Nanobody design against an Impatiens glandulifera cysteine proteinase inhibitor

The target is the cysteine proteinase inhibitor 1-like protein of Impatiens glandulifera. The site considered here consists mostly of β-strands and nearby loops, with a mix of charged, polar and hydrophobic side chains.

Target sequence: MASQIHHHSKQFILIVLMFSLFYFTVDSTSRVGWSPISNPNKPKFVVIGKFAVSEHNTEAKTNLTFVNVVKGDIEVTDGAVTVTEYRLVIAAKDGGVVSNYKVLVSEEGEFQLRKLSYFTKL

Starting nanobody (VHH) sequence: EVQLVESGGGVVQPGGSLRLSCAASGFTLNTFVMYWYRQAAGIERELIAAILFSGGGSYVDSVKGRFTISRDNSENTMYLQMNSLRAEDTGLYYCARRDPDDDSTDGDGSKIWGQGTLVTVSS

Predicted complex (target, then binder):
Amino acid sequence: MASQIHHHSKQFILIVLMFSLFYFTVDSTSRVGWSPISNPNKPKFVVIGKFAVSEHNTEAKTNLTFVNVVKGDIEVTDGAVTVTEYRLVIAAKDGGVVSNYKVLVSEEGEFQLRKLSYFTKL
Amino acid sequence: EVQLVESGGGVVQPGGSLRLSCAASGFTLNTFVMYWYRQAAGIERELIAAILFSGGGSYVDSVKGRFTISRDNSENTMYLQMNSLRAEDTGLYYCARRDPDDDSTDGDGSKIWGQGTLVTVSS
């Protein structure tokens, strides 16, 4: 009698601890802030950088030429909310002069709808 | 000055409805992805909804089918219609925008927040 009660208590404690670890893991993935990118040369980041320059040229009536992504961060909102935010420093040429720019691009859903929210020369 | 001001919170019984507002100033609301978060006592803020550039809403599973996010660009205001409210919906509700100038890796620091509006669902 006492041995079975003690065994069930240990199983209950282990189950509660495993359940707590599960909740902690799920919660931590929904609150991630900016994460640095390790390889700015990946094709995805180049595509985002080119989009930013193209949209800026249209909106500001400029003629910048994309050069490369220098560095950046991403923030992904996971679950049913499918938005990825890209904060990049990109190099672009203006009349032969290369400068760095901070840009913010948001990407929504599976159709990769993109919006340029921020573009500023550094 | 970028500011977000939430309103419309209150006390409601289970099954009831509330409509929250998020008035934006200092920027044009539809140029950013906008978010709704909530915070229950003793828990970190959780994302519940975002309004997409298409004008549609995206929701976490716990509110899908009960909550509807929308915006009125002429009033520069975002809304959260909350129906079929449950006790677990009790908390502070915040609207948020990304802050591109904040270098924090903390999820709270990467955003500009309103002050929050309290929703209490109790029988």
């Amino acid at each position: 009698m006492a041995s079975q009660i003690h065994h069930h208590s240990k199983q209950f404690i282990l189950i509660v601890l495993m359940f707590s670890l599960f909740y902690f893991t799920v919660d931590s993935t929904s609150r991630v802030g900016w994460s640095p990118i390790s390889n700015p040369n990946k094709p995805k980041f180049v595509v985002i950088g080119k989009f930013a320059v193209s949209e800026h040229n249209t909106e500001a009536k400029t003629n910048l030429t994309f050069v490369n992504v220098v560095k950046g961060d991403i923030e992904v909102t996971d679950g049913a909310v499918t938005v990825t935010e890209y904060r990049l420093v990109i190099a672009a040429k203006d009349g032969g002069v290369v400068s760095n720019y901070k840009v913010l691009v948001s990407e929504e859903g599976e159709f990769q709808l993109r919006k340029l929210s921020y573009f500023t020369k550094l | 000055e970028v500011q977000l001001v939430e309103s419309g919170g209150g006390v409601v019984q289970p099954g009831g409805s509330l409509r929250l507002s998020c008035a934006a100033s200092g920027f044009t609301l539809n140029t950013f992805v906008m978010y709704w978060y909530r915070q229950a006592a003793g828990i970190e803020r959780e994302l519940i909804a975002a309004i997409l550039f298409s004008g549609g809403g995206s929701y976490v599973d716990s509110v899908k089918g009960r909550f509807t996010i929308s915006r009125d660009n002429s009033e520069n205001t975002m809304y959260l219609q909350m129906n079929s409210l449950r006790a677990e919906d009790t908390g502070l509700y915040y609207c948020a925008r990304r802050d591109p100038d904040d270098d924090s890796t903390d999820g709270d620091g990467s955003k500009i927040w309103g002050q929050g509006t309290l929703v209490t669902v109790s029988s």

All structures here are models, and all effects on binding are predicted from them rather than measured. Each step mutates the running best, initially the starting nanobody, and is compared with it.

Step 1. F32→M replaces an aromatic ring in the binder's CDR1 with a flexible side chain. The starting design has no reliable pose, so its contacts are unknown. Predicted engagement of the target wanes. The variant cannot be placed reliably either, which leaves the loss unexplained.

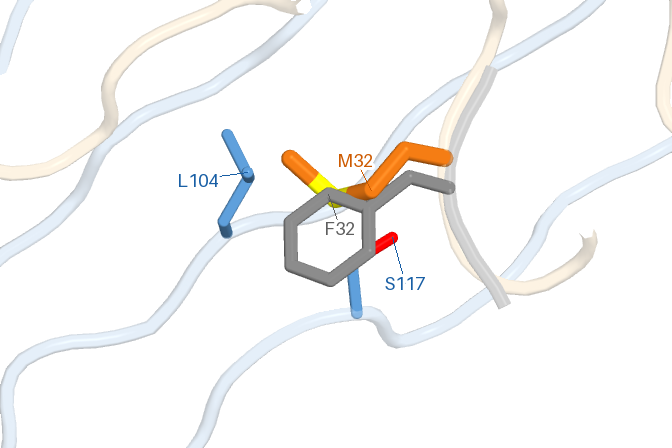
F32→M with target L104 and S117, showing the old side chain in gray, the new one in orange and target residues in blue. Here and below, any dashes link polar atoms that lie close in one sampled model; only those that persist from model to model count as bonds in the text.

Step 2. F53→K puts a positive charge in CDR2, and S110→M enlarges a small polar residue in CDR3. Neither old residue has known partners. If both are introduced, the predicted verdict for binding is impairment. The pose remains uncertain, and the two effects cannot be separated.

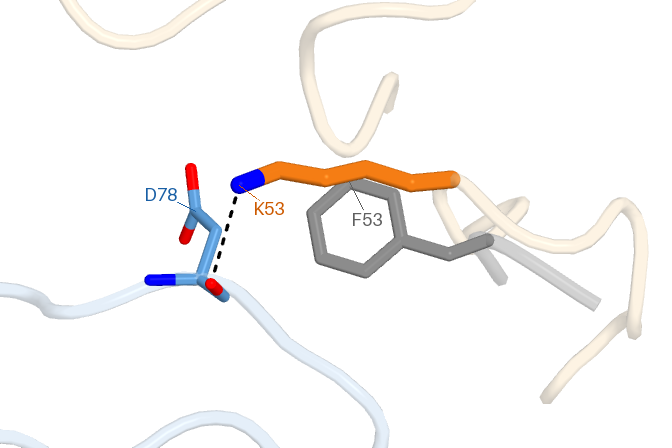
F53→K with target D78, the old binder laid onto the new pose.

Step 3. F53→G removes the same CDR2 side chain, with no accompanying mutation. Under this change, computed affinity goes down. No dependable pose shows why, though losing the ring or loosening the backbone could each be costly.

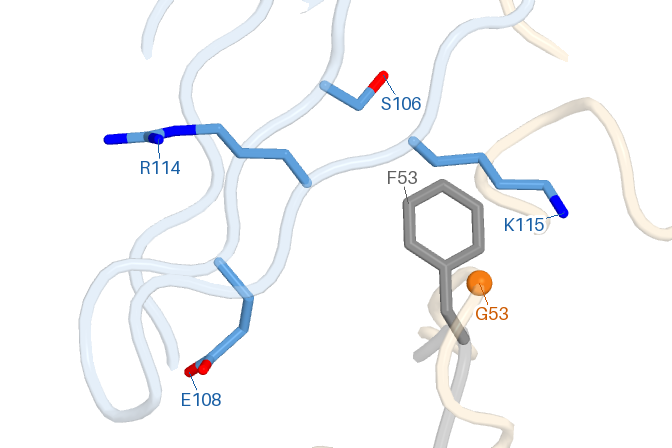
F53→G with target S106, E108, R114 and K115.

Step 4. D99→T swaps a CDR3 acid, its contacts unknown, for a neutral, branched residue. Honestly, the mutant looks like a step backward in the prediction. Its placement is too uncertain to suggest a reason.

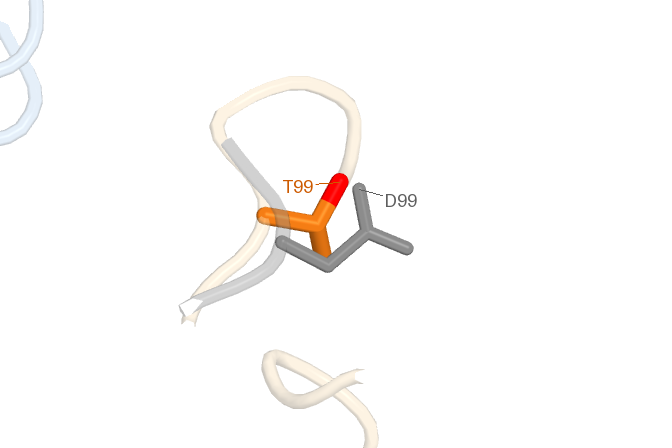
D99→T, with no target residue close enough to draw.

Step 5. A50→I adds bulk to CDR2, while L52→K trades a hydrophobic residue for a charged one. Neither original has an established contact. Modelled engagement weakens, again without a trustworthy pose or a way to divide the blame. The starting design remains the running best.

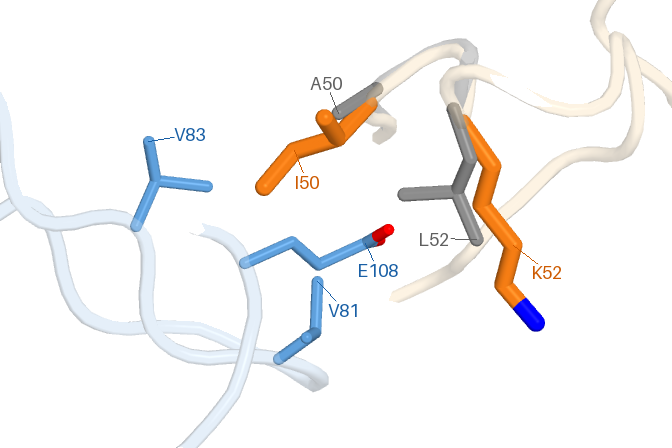
A50→I and L52→K with target V81, V83 and E108, the old binder laid onto the new pose.

Step 6. K111→N replaces a CDR3 lysine, also without known partners, with a shorter, neutral amide. If it is introduced, the expected result is improved binding, and the variant becomes the running best. The binder now has a credible pose, in which N111 only grazes target E75. So faint a contact does not explain the gain, which may come from shedding the lysine's charge or length.

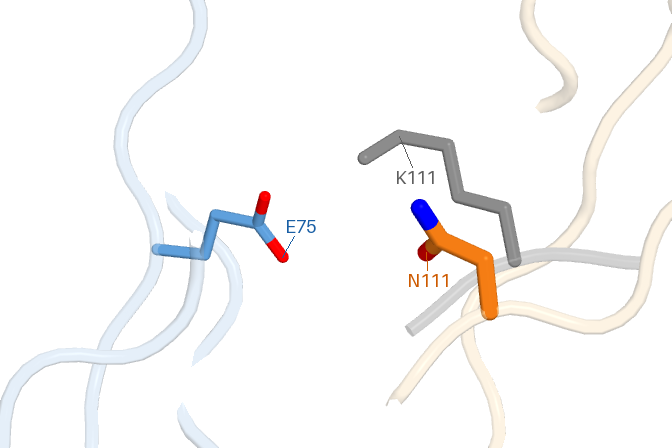
K111→N with target E75.

Step 7. T105→D adds an acid to CDR3, where the threonine brushes target W34, P36 and D73. Under this mutation, predicted affinity holds about steady, and the running best is unchanged. The aspartate finds no lasting partner, and binder R98 stops packing against target E75. These contacts apparently contribute little in this pose.

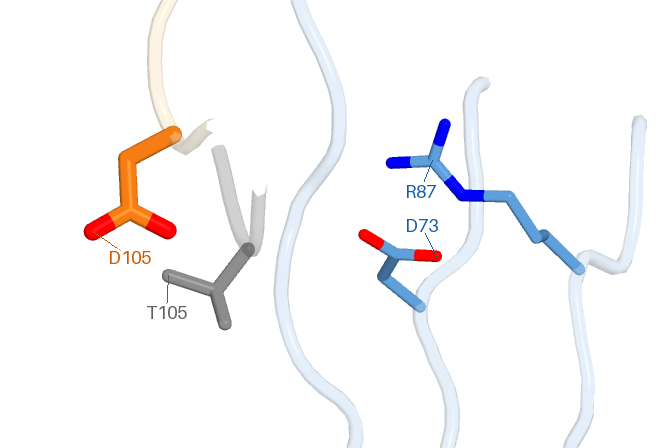
T105→D with target D73 and R87.

Step 8. F53→P and R98→P place prolines in CDR2 and CDR3. Binder F53 rests against target S106, E108, R114 and K115, and its backbone hydrogen-bonds to E108. Binder R98 lies against target W34, E75 and E85, forming a salt bridge with E75. Frankly, the double mutant looks like a large setback for predicted binding and is dropped. No reliable pose survives. Proline restricts the backbone and lacks an amide hydrogen, so either mutation could distort its loop.

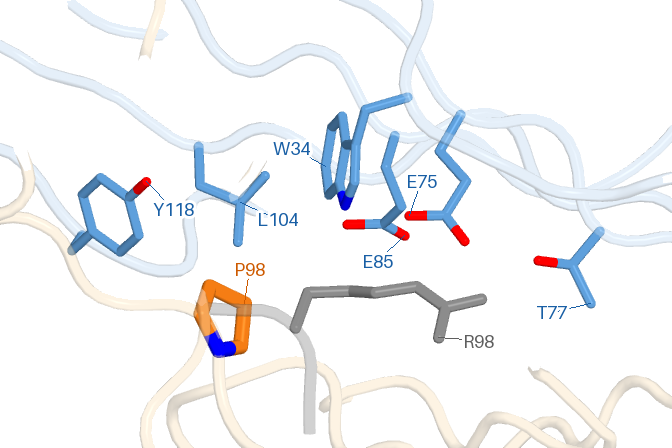
R98→P with target W34, E75, T77, E85, L104 and Y118.

Step 9. S58→N in CDR2 is paired with R98→P. Binder S58 touches target V81 and hydrogen-bonds to the backbone of A80 and V81, while binder R98 has the contacts just described. Predicted engagement intensifies, and both mutations join the running best. In a shifted pose, N58 keeps the serine's contacts and also reaches target G79, and P98 sits against target W34, E85 and L104. Binder Y37 meets target V32 and the backbone of binder S110 bonds to target R87, while contacts with target R114 and K102 are lost. A closer fit may outweigh the missing salt bridge, but neither mutation can be credited alone. Since P98 is tolerated here, F53→P is the likelier culprit in step 8.

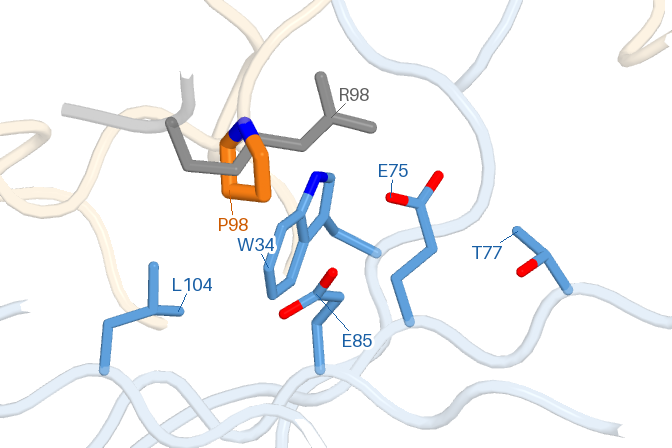
R98→P with target W34, E75, T77, E85 and L104.

Step 10. Y35→N shrinks a CDR1 residue, and N111→Q lengthens one in CDR3. Binder Y35 leans on target T77 and E85 and hydrogen-bonds to E85, while binder N111 now bonds to target W34. If both are introduced, the computed verdict is impaired binding, so neither is kept. Neither new side chain holds a steady contact. The pose shifts, gaining polar links to target K102 and R87 but losing packing on target V32, T77 and W34. Both positions may depend on side-chain reach, though their effects are not separated.

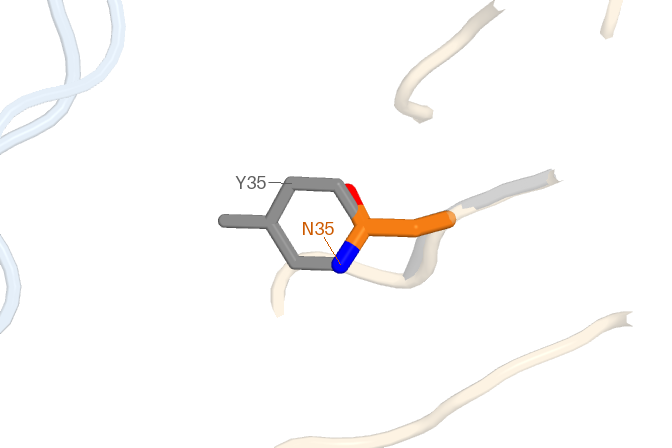
Y35→N, the old binder laid onto the new pose, with no target residue close enough to draw.

Step 11. D99→Q puts a longer, neutral residue where the binder's backbone hydrogen-bonds to target R87. Under this mutation, expected affinity falls. That bond survives and binder P100 gains packing on target K102, but the pose moves, breaking the bonds from binder D101 to target Y118 and binder S110 to target R87. As threonine also fares worse here, aspartate may help to shape CDR3.

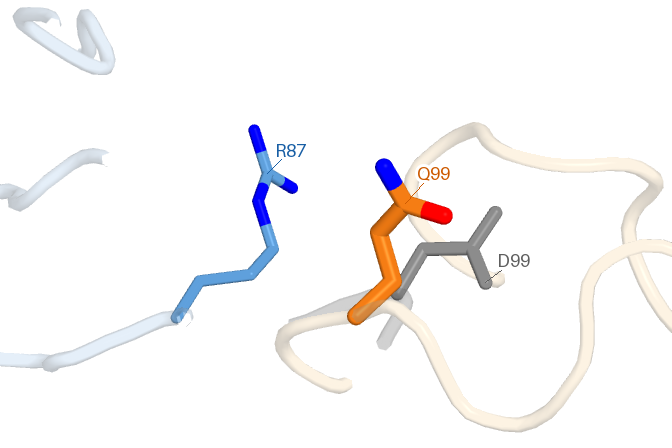
D99→Q with target R87.

Step 12. N58→F puts an aromatic ring in place of the amide that touches target G79 and V81 and bonds to the backbone of A80 and V81. Honestly, the mutant looks like a big step backward in modelled binding. It can no longer be placed with confidence. Serine and asparagine can both hydrogen-bond to this target loop, whereas the phenylalanine side chain cannot and is probably too bulky.

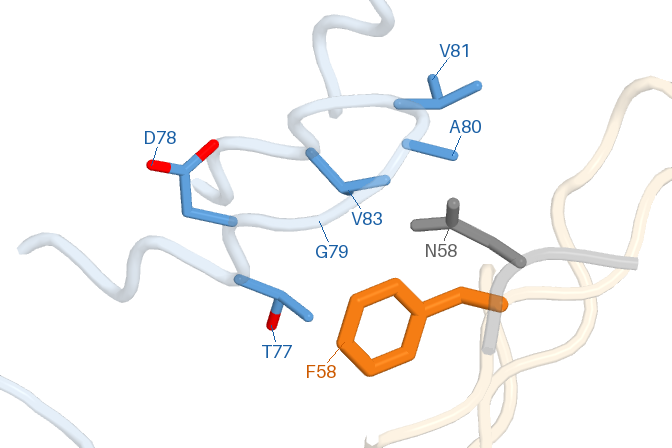
N58→F with target T77, D78, G79, A80, V81 and V83.

Step 13. F32→V shrinks the CDR1 side chain that now lies against target L104 and S117. Predicted engagement by this variant fades. The valine only skims target S117, and binder T31 loses its backbone bond to that residue. Together with the methionine result, this suggests that the ring's size and shape matter beyond simple hydrophobicity.

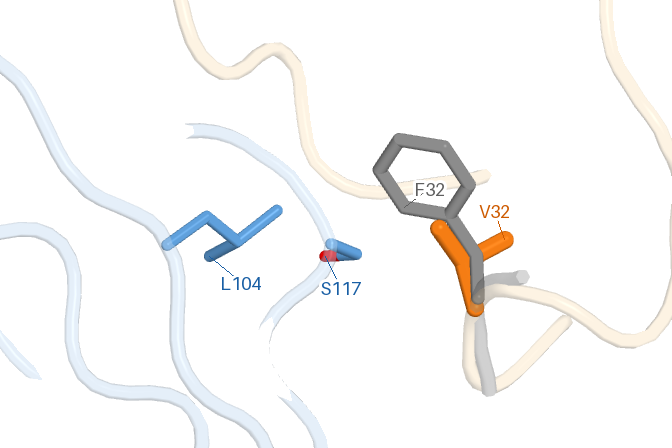
F32→V with target L104 and S117.

Step 14. L52→R brings a positive charge to CDR2, where the leucine rests on target E108. If it is introduced, the forecast for binding is severe impairment. The arginine contacts target V81, V83 and E108 without a salt bridge. The pose shifts and some new contacts form, but binder Y35 loses its packing on target T77 and its bond to E85, and binder N30 loses its bond to target K115. Fitting a long, charged side chain beside two valines may push the interface out of register.

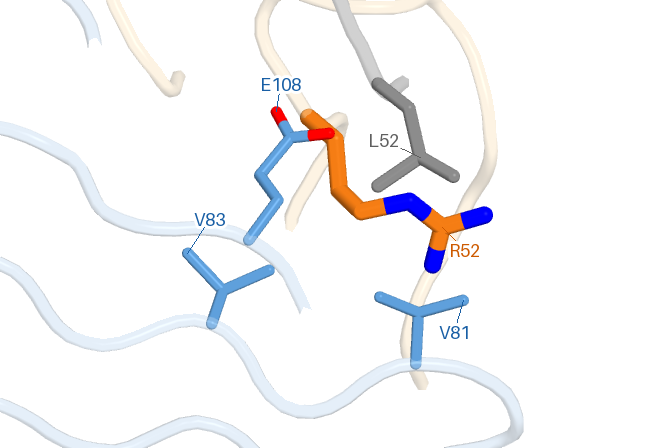
L52→R with target V81, V83 and E108.

Step 15. N30→R alters a CDR1 residue whose backbone hydrogen-bonds to target K115. Under this mutation, computed affinity declines, leaving the step 9 design as the running best. The arginine makes only glancing contact with that lysine, and binder P98 comes away from target E85. Repulsion between the two positive side chains is a plausible cause.

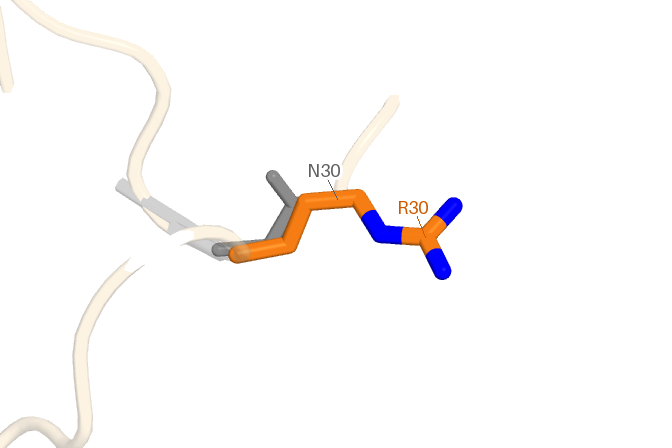
N30→R, with no target residue close enough to draw.

Step 16. D102→S removes a CDR3 acid that lightly touches target R87 and K102. This mutant looks like a large improvement in predicted binding and becomes the running best. The backbone of S102 hydrogen-bonds to target R87, and the pose shifts. Binder Y35 and Y37 now engage target R31, and Y35 trades packing on target T77 for a hydrogen bond. The links from binder N30 to target K115 and binder Y37 to target V32 disappear. Because S102 bonds through its backbone, the benefit may come from letting this acid-rich loop settle differently.

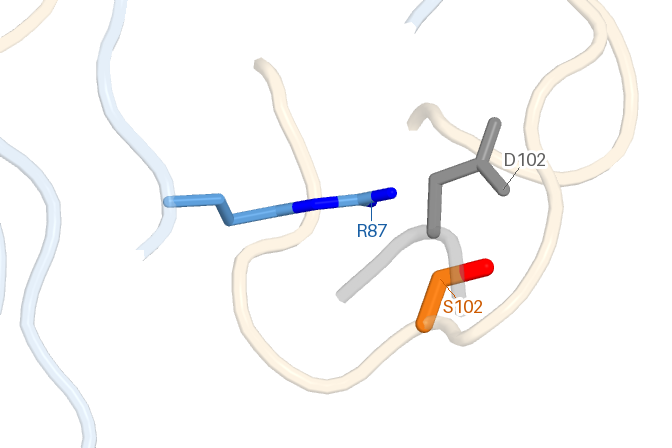
D102→S with target R87.

The overall best design carries S58→N, R98→P, D102→S and K111→N. It has a confidently modelled interface and is predicted to bind far better than the start.

Final nanobody sequence: EVQLVESGGGVVQPGGSLRLSCAASGFTLNTFVMYWYRQAAGIERELIAAILFSGGGNYVDSVKGRFTISRDNSENTMYLQMNSLRAEDTGLYYCARPDPDSDSTDGDGSNIWGQGTLVTVSS

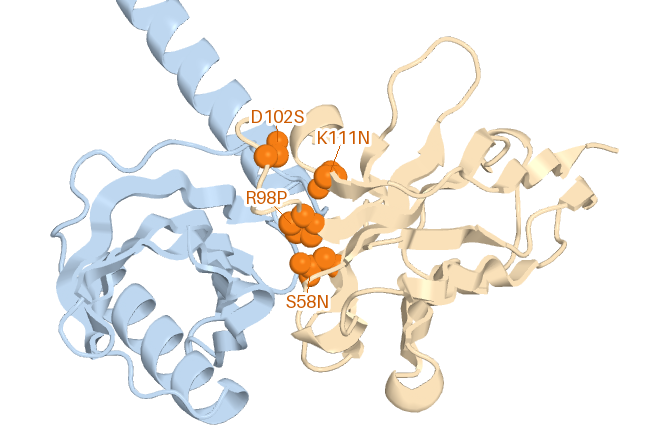
The whole final complex, with the target in pale blue, the binder in pale orange and side chains that differ from the start as orange spheres.

The predictions favor a binder that lays aromatic and hydrophobic side chains across the target's strands. Binder F32 covers target L104 and S117, binder L52 meets target V81 and E108, and binder F53 spans target S106, E108, L113 and K115. Tyrosine at binder position 35 both packs against target R31 and hydrogen-bonds to T77 and E85. Binder position 58 calls for a compact polar side chain that can bond to the backbone of target A80 and V81. Binder Y37, L47, Y59, V60, D61 and K64 hold the target loop from D27 to R31, though no step tests them.

In CDR3, the models favor proline at 98 (alongside N58), aspartate at 99, serine at 102 and asparagine at 111. This loop works largely through its backbone, which bonds to target R87, K102 and W34, while binder P100 and D101 contact target Y118. The predictions argue against replacing the binder's rings at 32 and 53, putting a bulky hydrophobic residue at 58, exchanging the aspartate at 99, or adding a long, positive side chain at 30 or 52.